Student: What is the target, and where does the binder sit on it?

Tutor: It is a Paracoccaceae protein containing a regulator of ribonuclease activity B domain. The site spans helices, strands and loops, with many acidic side chains and a few aromatic ones.

Student: Here is the target sequence: MAHDFEAQRRETFDSFDEMKKAGATLPQTSVVEFYLLAESEEANWKACEKALHAKGYATERDAEEDTLIVTTKTALRISPEVLWEEERKVSEIGVAYDFLPDGWEFGFD

And here is the starting binder, a nanobody: EVQLVESGGGVVQPGGSLRLSCAASGFRRSHYPMYWYRQAAGIERELIATIYRRGFSYYVDSVKGRFTISRDNSENTMYLQMNSLRAEDTGLYYCARKDRGSSPELYWGQGTLVTVSS

The two are predicted to dock like this:
């Protein structure tokens, strides 16, 4: 099934709206983690890691949850527009190697 | 079926301490952020603390320095250590988490009551 990037974008923007409604104070900048799930044996970990590293991302495998964790090496300005732009880049690579994009997290010190 | 179950609420004097727990089950993944919210009577639920996969945390100013959020990913359990409790901390405390990191929707527990009174 083809990945629905437009639905993913809406989820990211809606998630920021929900955090603001909840009264969260967002950091001005943060390193961001993106999650890619290996839901089938077709997921190509090594090739995906290589492609992500070539684009300047760091990676870490969480073998217990079959998750490739993708981290920005520099802090990003935290806004829905900036985060979505970066999420889309990571997600396009992940999908090309049969990973399922599964969101993001920031706020690390 | 996903489930969040809070426990540890009770009645305590001002200045006292309580430790809340939130047990998560049925979720496919354990690494997404978890949250504590509270709700005083007649007020909307208020986010008070967040914990991320790596153990980093966020707090609203009203609880900073008094509350500590933590989690044990191996047991799918989140905790809230509440110290120096005040009357204004009285309310229903809910844990929440996302199904996915980008999801705008939260799953909620049923809440555990904390009463701070002399």
């Amino acid at each position: 099934m083809a990945h629905d990037f437009e639905a993913q974008r809406r989820e990211t923007f809606d998630s920021f709206d929900e955090m603001k409604k909840a009264g969260a104070t967002l950091p001005q900048t943060s390193v961001v983690e993106f999650y890619l799930l290996a839901e089938s044996e077709e997921a190509n970990w090594k090739a995906c890691e290589k492609a992500l590293h070539a684009k300047g991302y760091a990676t870490e495998r969480d073998a217990e949850e079959d998750t490739l964790i993708v981290t920005t090496k520099t802090a990003l300005r935290i806004s829905p527009e900036v985060l979505w732009e970066e999420e889309r880049k990571v997600s396009e690579i992940g999908v090309a190697y049969d990973f399922l994009p599964d969101g993001w997290e920031f706020g690390f010190d | 079926e996903v489930q969040l179950v809070e426990s540890g609420g009770g009645v305590v004097q001002p200045g006292g301490s309580l430790r809340l727990s939130c047990a998560a089950s049925g979720f496919r993944r354990s690494h997404y952020p978890m949250y504590w919210y509270r709700q005083a009577a007649g007020i909307e639920r208020e986010l008070i603390a967040t914990i991320y996969r790596r153990g980093f945390s966020y707090y609203v100013d009203s609880v900073k320095g008094r509350f500590t959020i933590s989690r044990d990913n191996s047991e799918n359990t989140m905790y809230l250590q509440m110290n120096s409790l005040r009357a204004e901390d009285t309310g229903l405390y809910y844990c929440a988490r996302k199904d996915r990191g980008s999801s705008p929707e939260l799953y909620w527990g049923q809440g555990t009551l904390v009463t701070v009174s002399s």

How are its variants judged?

Tutor: Every structure and outcome here comes from prediction, with no measured affinity behind it. Each variant is built on the current lead, the best design so far, and compared with it. Numbering is sequential along each chain rather than by an antibody scheme.

Student: Take serine 30 to lysine in CDR1, with tyrosine 52 to asparagine in CDR2. What do the old residues touch, and what happens?

Tutor: Ser30 hydrogen-bonds to target Glu65, and Tyr52 rests against target Glu105 and Phe108. By the model, this variant is more likely to bind, and it becomes the current lead. Lys30 keeps only the backbone bond to Glu65, while Asn52 lies against Glu105. A smaller residue may fit better at 52, but neither mutation is tested alone.

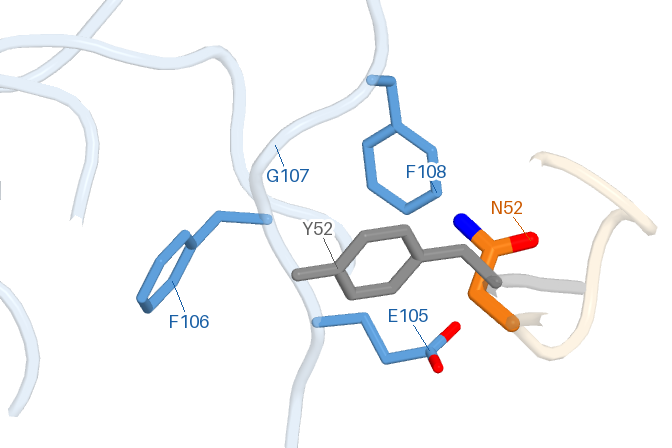
Tyrosine 52 to asparagine, with the old side chain gray, the new one orange, and target Glu105, Phe106, Gly107 and Phe108 blue. The close-ups each come from a single predicted structure, whose polar contacts are dashed; the text goes by what most predictions agree on, which may be fewer bonds.

Student: Binder Tyr32 hydrogen-bonds to target Asp102. What about tyrosine 32 to alanine?

Tutor: Binding is more likely in the model, so the alanine is carried forward. Ala32 only grazes target Glu105, but binder Arg29 gains a salt bridge to Asp102, and binder Lys98 a hydrogen bond to target Ser15. Removing the ring perhaps lets nearby residues settle.

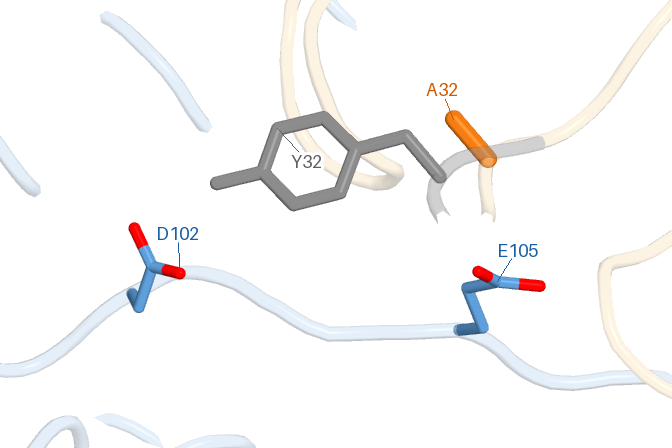
Tyrosine 32 to alanine, near target Asp102 and Glu105.

Student: In CDR3, Pro104 sits against the target's helical Asp14, Ser15 and Glu18. How does proline 104 to histidine fare?

Tutor: The model makes it far less likely to bind, and proline stays. His104 hydrogen-bonds to target Glu11 and Asp102, while binder Arg100 loses its salt bridges to both. The new bonds apparently cannot repay those losses and proline's fit against the helix.

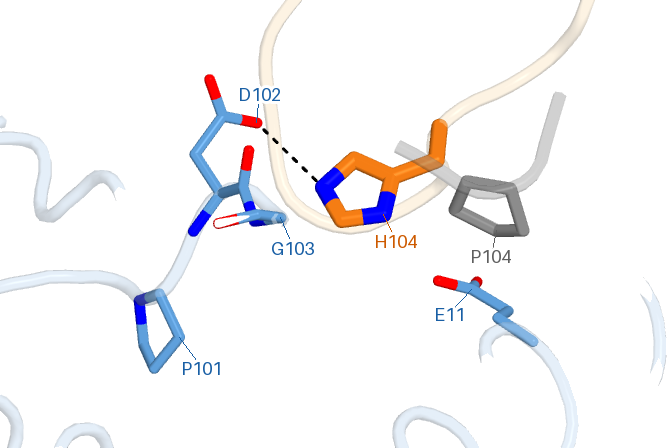
Proline 104 to histidine, with the old binder overlaid on the new pose, near target Glu11 and Asp102.

Student: Suppose we pair arginine 53 to tyrosine with arginine 54 to tyrosine?

Tutor: Arg53 contacts target Tyr35 and Glu105 and forms a salt bridge with Asp62. Arg54 bridges to target Glu33 and Glu60 and touches Phe108. The variant is predicted to be far less likely to bind and is set aside. It cannot be placed reliably on the target. Losing two positive charges may be why, though the pair cannot show which matters.

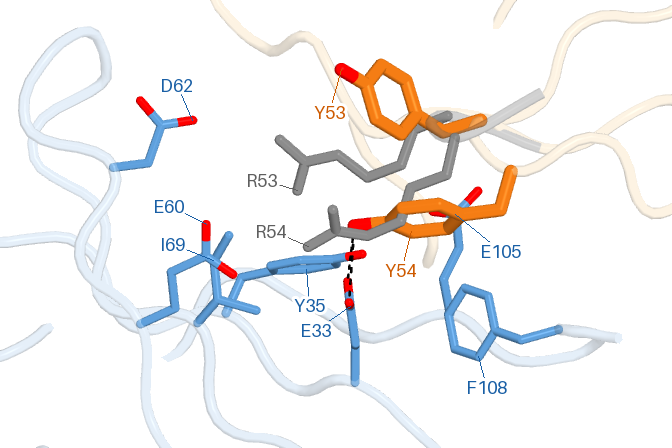
Arginines 53 and 54 to tyrosine, with target Glu33, Tyr35, Glu60 and Asp62.

Student: Binder Pro33 leans on target Glu105. What does proline 33 to arginine do?

Tutor: It leaves the nanobody far less likely to bind, by the model. Arg33 does form a salt bridge with Glu105 and a hydrogen bond to the target's Phe106 backbone, but binder Tyr58 loses its bond to the target's Gly107 backbone. Proline's shape may matter more here than charge pairing.

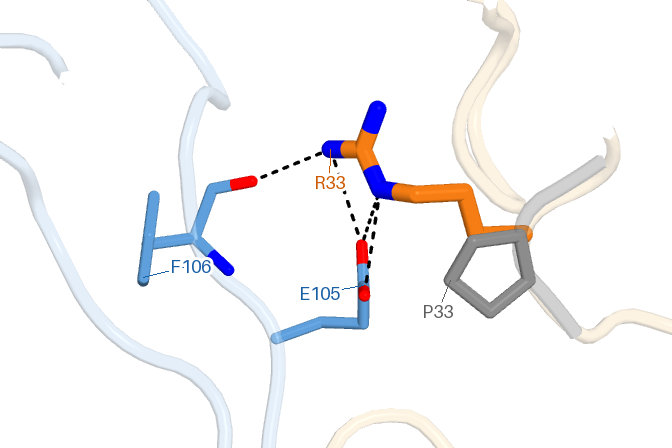
Proline 33 to arginine, beside target Glu105 and Phe106.

Student: And proline 33 to serine, at that same Glu105 contact?

Tutor: This one is computed to be less likely to bind. Ser33 hydrogen-bonds to Glu105 through both backbone and side chain, so the contacts do not explain the drop. Lost ring stiffness might.

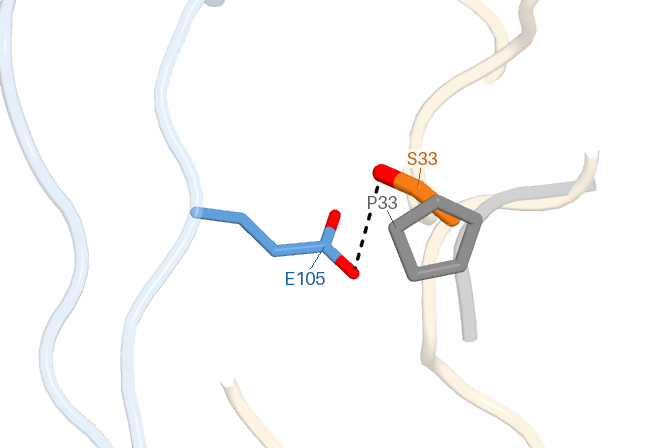
Proline 33 to serine, beside target Glu105.

Student: What about proline 33 to glutamate, again facing target Glu105?

Tutor: The model finds it less likely to bind, so the current lead keeps Pro33. The Glu33 backbone bonds to Glu105, but two negative charges now sit close together. Repulsion may contribute, though all three replacements share the loss of the compact, rigid ring.

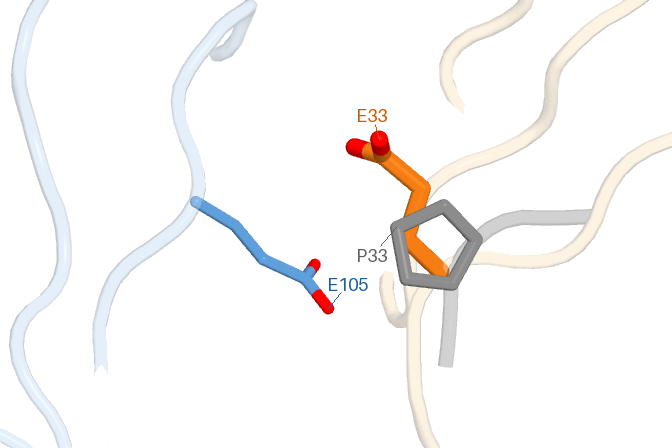
Proline 33 to glutamate, beside target Glu105.

Student: Binder Arg53 meets target Tyr35, Asp62 and Glu105. What follows from arginine 53 to lysine?

Tutor: By the model, it is about as likely to bind, and the current lead stands. Lys53 retains the packing against Tyr35 and Glu105 and the backbone hydrogen bond to Glu105. The Asp62 salt bridge disappears, which suggests it is dispensable.

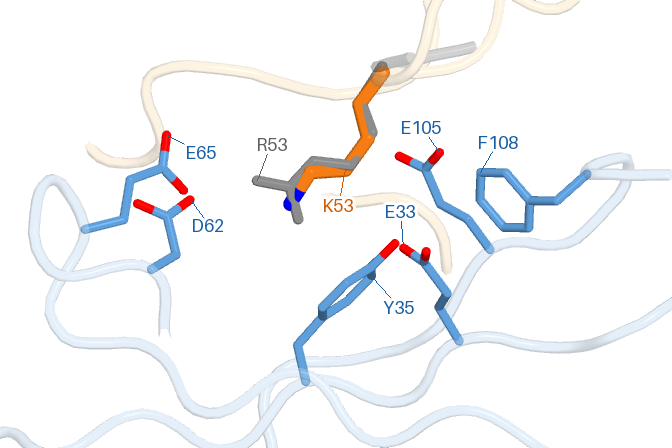
Arginine 53 to lysine, with target Tyr35, Asp62 and Glu105.

Student: How about arginine 54 to lysine together with phenylalanine 56 to aspartate?

Tutor: Arg54 pairs with target Glu33 and Glu60, and Phe56 lies against target Phe108 and Asp109. Predicted to be less likely to bind, this variant is dropped. Lys54 reaches only Glu33, and Asp56 hardly meets target Gly107 and Phe108. The missing bridge, the missing ring or an acid added near an acidic surface could each be responsible.

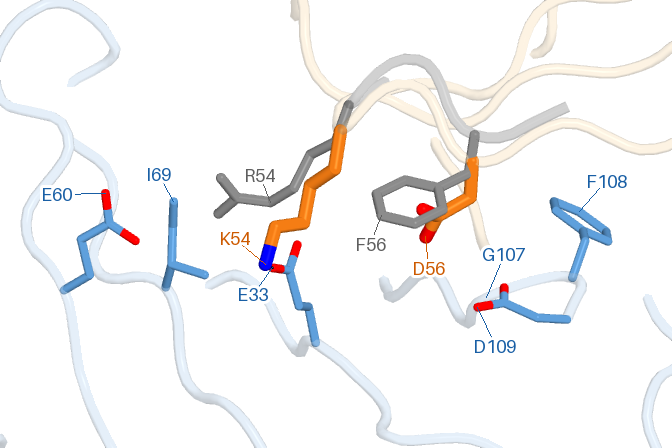
Arginine 54 to lysine and phenylalanine 56 to aspartate, with target Glu33, Glu60, Phe108 and Asp109.

Student: What if the ring against target Phe108 and Asp109 grows, with phenylalanine 56 to tryptophan?

Tutor: Binding becomes far less likely in the model, so Phe56 remains. Trp56 lies on target Phe106 and Gly107 instead, and binder Asn52 and Arg54 both lose touch with Phe108. The larger ring probably disrupts the packing around that residue.

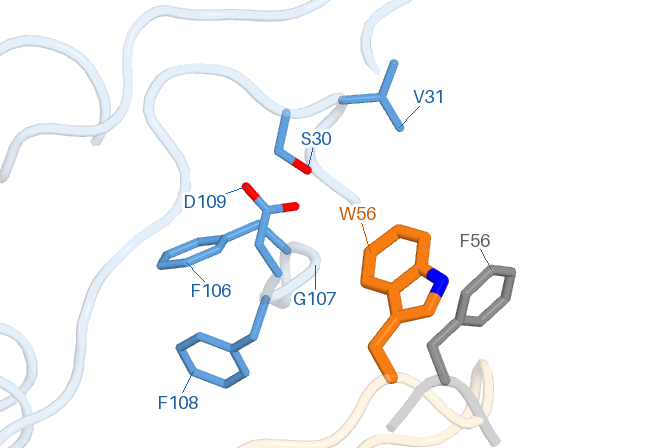
Phenylalanine 56 to tryptophan, along target Phe106 through Asp109.

Student: Binder Arg29 has a salt bridge to target Asp102. What happens with arginine 29 to leucine?

Tutor: The variant is less likely to bind, according to the model, and is not kept. Leu29 finds no lasting contact, and the nanobody shifts. The charge pair plausibly helps hold CDR1 in position, which leucine cannot do.

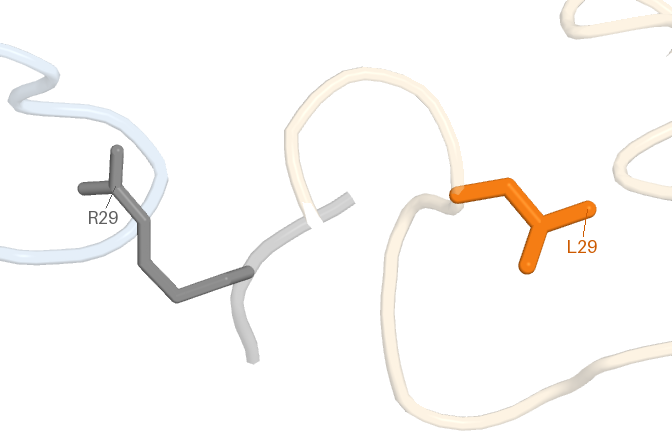
Arginine 29 to leucine, with the old binder overlaid on the new pose and no target residue near enough to draw.

Student: Binder Arg100 bridges to target Glu11 and Asp102. How does arginine 100 to lysine compare?

Tutor: The model rates it more likely to bind, making it the current lead. Lys100 keeps only the Glu11 bridge, while binder Arg53 gains contact with target Phe108. Lysine's smaller charged tip may be easier to accommodate, but the contacts do not clearly explain the gain.

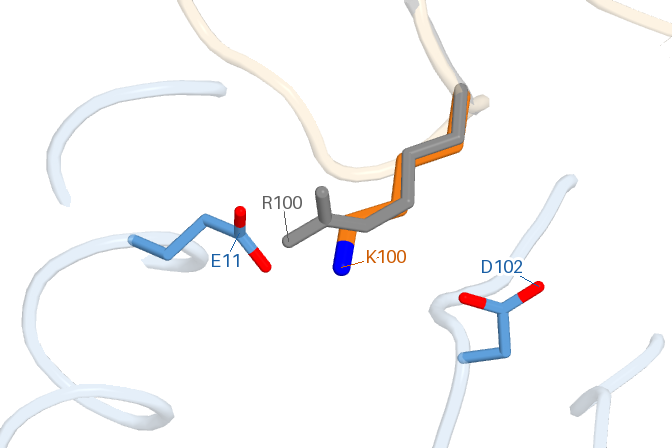
Arginine 100 to lysine, with target Glu11 and Asp102.

Student: The backbone of binder Ser103 hydrogen-bonds to target Ser15. What about serine 103 to lysine?

Tutor: That is far less likely to bind, by the model, and serine stays. Lys103 rests against target Glu11 without the Ser15 bond, and binder Ser102 loses its contacts with target Glu11 and Gly103. A long side chain seems to unseat this stretch of CDR3.

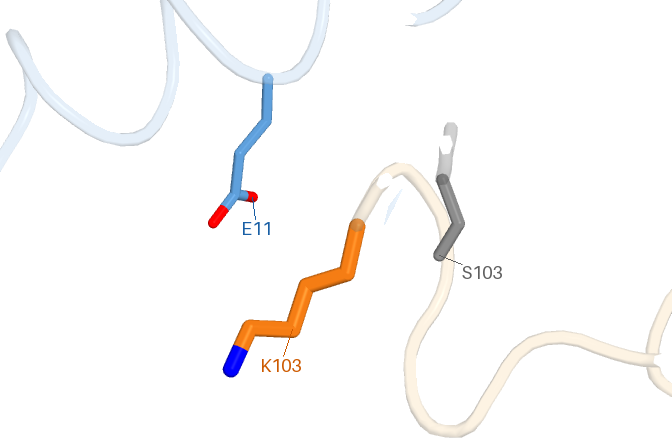
Serine 103 to lysine, beside target Glu11.

Student: Consider arginine 29 to valine with arginine 54 to leucine. What happens?

Tutor: Arg29 pairs with target Asp102, and Arg54 with target Glu33 and Glu60. The prediction makes binding far less likely, so neither mutation is kept. The nanobody adopts a different pose, with Val29 lacking a steady partner and Leu54 against target Glu33 and Glu105 through Gly107. The salt bridges probably help orient the binder, though their effects are not separated here.

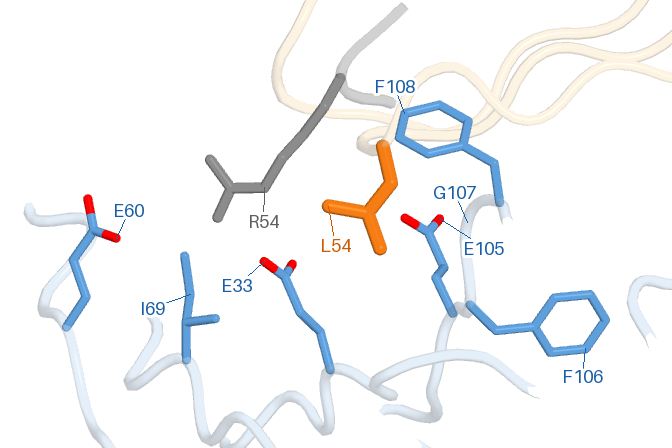
Arginine 54 to leucine, with target Glu33, Glu60 and Glu105 through Phe108.

Student: And arginine 53 to leucine with proline 104 to arginine?

Tutor: Arg53 now touches target Tyr35, Glu105 and Phe108, and Pro104 touches target Asp14, Ser15 and Glu18. By the model, the pair is far less likely to bind, leaving the current lead in place. No dependable pose emerges. The earlier histidine result casts suspicion on losing Pro104, but the leucine may contribute too.

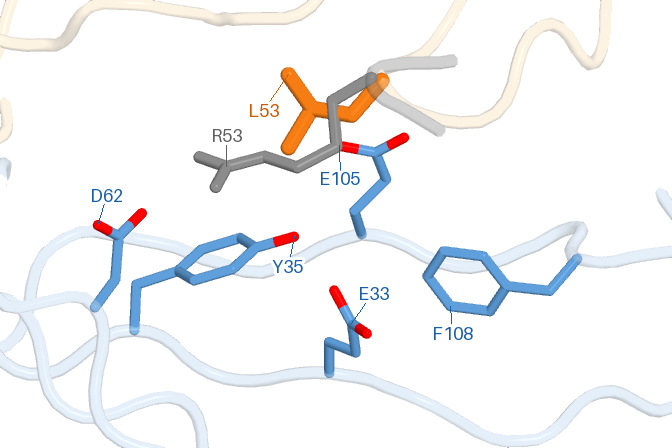
Arginine 53 to leucine, with target Tyr35, Glu105 and Phe108.

Student: Against those same three helix residues, what does proline 104 to threonine do?

Tutor: It is modelled as far less likely to bind, so Pro104 is retained. Thr104 touches only target Asp14, and binder Lys98 loses its bond to target Ser15, as it does with histidine at 104. Proline likely both fits the helix and shapes the loop.

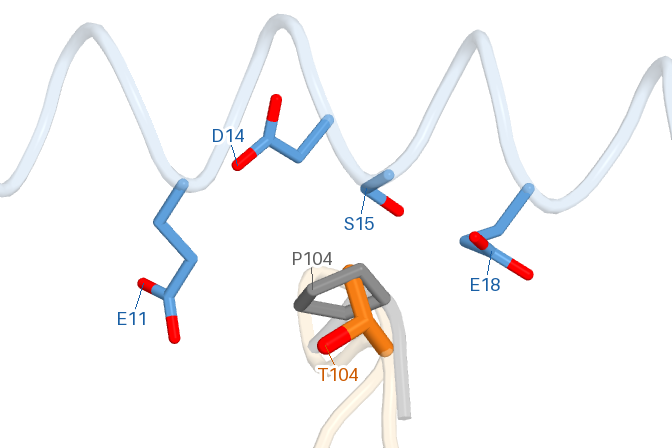
Proline 104 to threonine, with target Asp14, Ser15 and Glu18.

Student: What about arginine 54 to tyrosine alone, where the arginine bridges to target Glu33 and Glu60?

Tutor: The model judges it far less likely to bind, and Arg54 stays. There is no trustworthy placement from which to read contacts. Since this mutation suffices for the drop, a positive charge reaching those glutamates appears central.

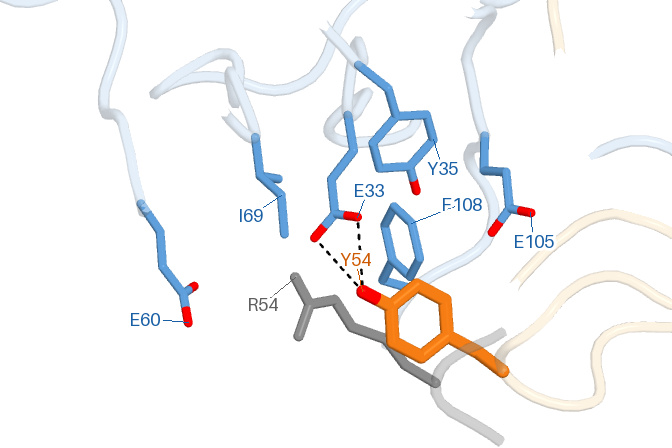
Arginine 54 to tyrosine, with target Glu33, Glu60 and Phe108.

Student: And arginine 53 to tyrosine alone, where the arginine meets target Tyr35, Glu105 and Phe108?

Tutor: The predicted likelihood of binding is about the same, so the current lead is unchanged. Tyr53 keeps just the backbone bond to Glu105, while binder Lys30 and His31 pick up target Asp62, perhaps compensating. This suggests the double tyrosine variant suffers mainly at position 54.

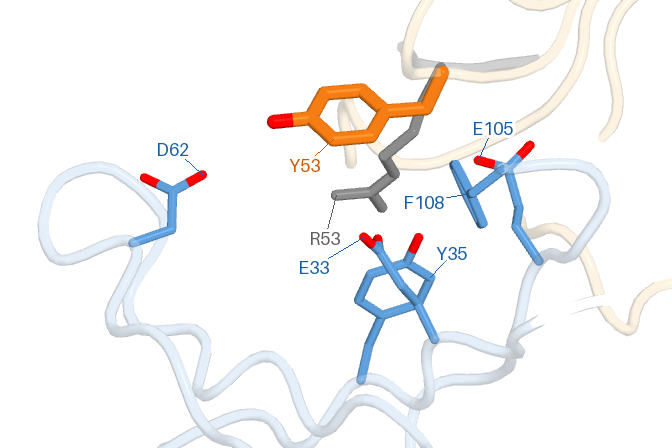
Arginine 53 to tyrosine, with target Tyr35, Asp62 and Glu105.

Student: Binder Asn52 now hydrogen-bonds to the target backbone at Phe106 and Gly107 and touches Phe108. What does asparagine 52 to aspartate do?

Tutor: Binding is far less likely, by the model, and asparagine stays. Asp52 merely brushes target Glu105, and binder Arg53 loses its backbone bond to that residue. Although similar in size, aspartate lacks the amide's hydrogen-bond donor and brings negative charge near a glutamate, which probably explains the loss.

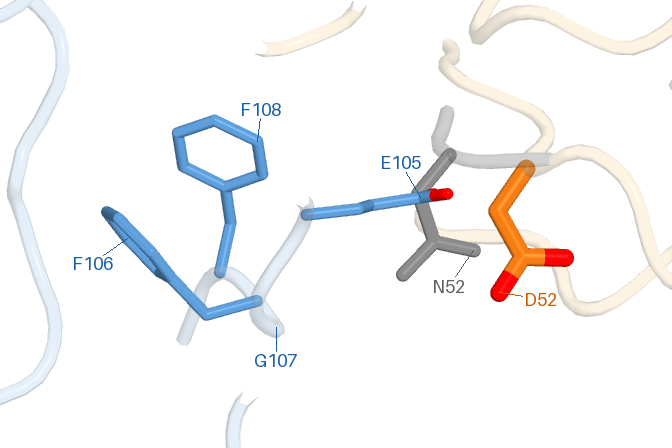
Asparagine 52 to aspartate, along target Glu105 through Phe108.

Student: Which design comes out best overall?

Tutor: The one combining serine 30 to lysine, tyrosine 32 to alanine, tyrosine 52 to asparagine and arginine 100 to lysine. By the model, it is far more likely to bind than the start, with moderate confidence in its predicted interface. Its sequence is: EVQLVESGGGVVQPGGSLRLSCAASGFRRKHAPMYWYRQAAGIERELIATINRRGFSYYVDSVKGRFTISRDNSENTMYLQMNSLRAEDTGLYYCARKDKGSSPELYWGQGTLVTVSS

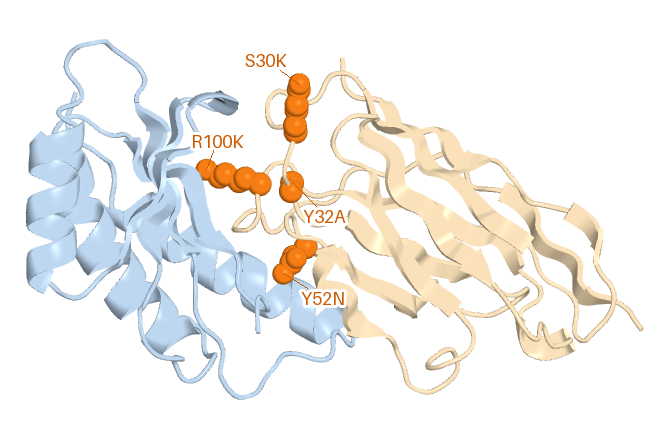
The final complex, with the target pale blue, the binder pale orange and side chains that differ from the start as orange spheres.

Student: So what does this target want from a binder?

Tutor: The predictions favor positive charge at particular places: Arg54 against target Glu33 and Glu60, Arg29 against target Asp102, and Lys100 against target Glu11. Along the target's Phe106 to Asp109 loop, they favor a neutral hydrogen-bond donor, Asn52, and a ring the size of Phe56. They also prefer compact binder residues elsewhere: Ala32, Pro33 against target Glu105, and Ser103 and Pro104 against the target helix. Position 53 is more tolerant, accepting lysine or tyrosine with its backbone bond intact.

They disfavor replacing either proline, putting acids at 33 or 52, enlarging 56 or 103, and removing the charge at 29 or 54. Even on this acidic surface, added positive charge is predicted to hurt where it replaces a compact residue that already fits, as at 33 and 103.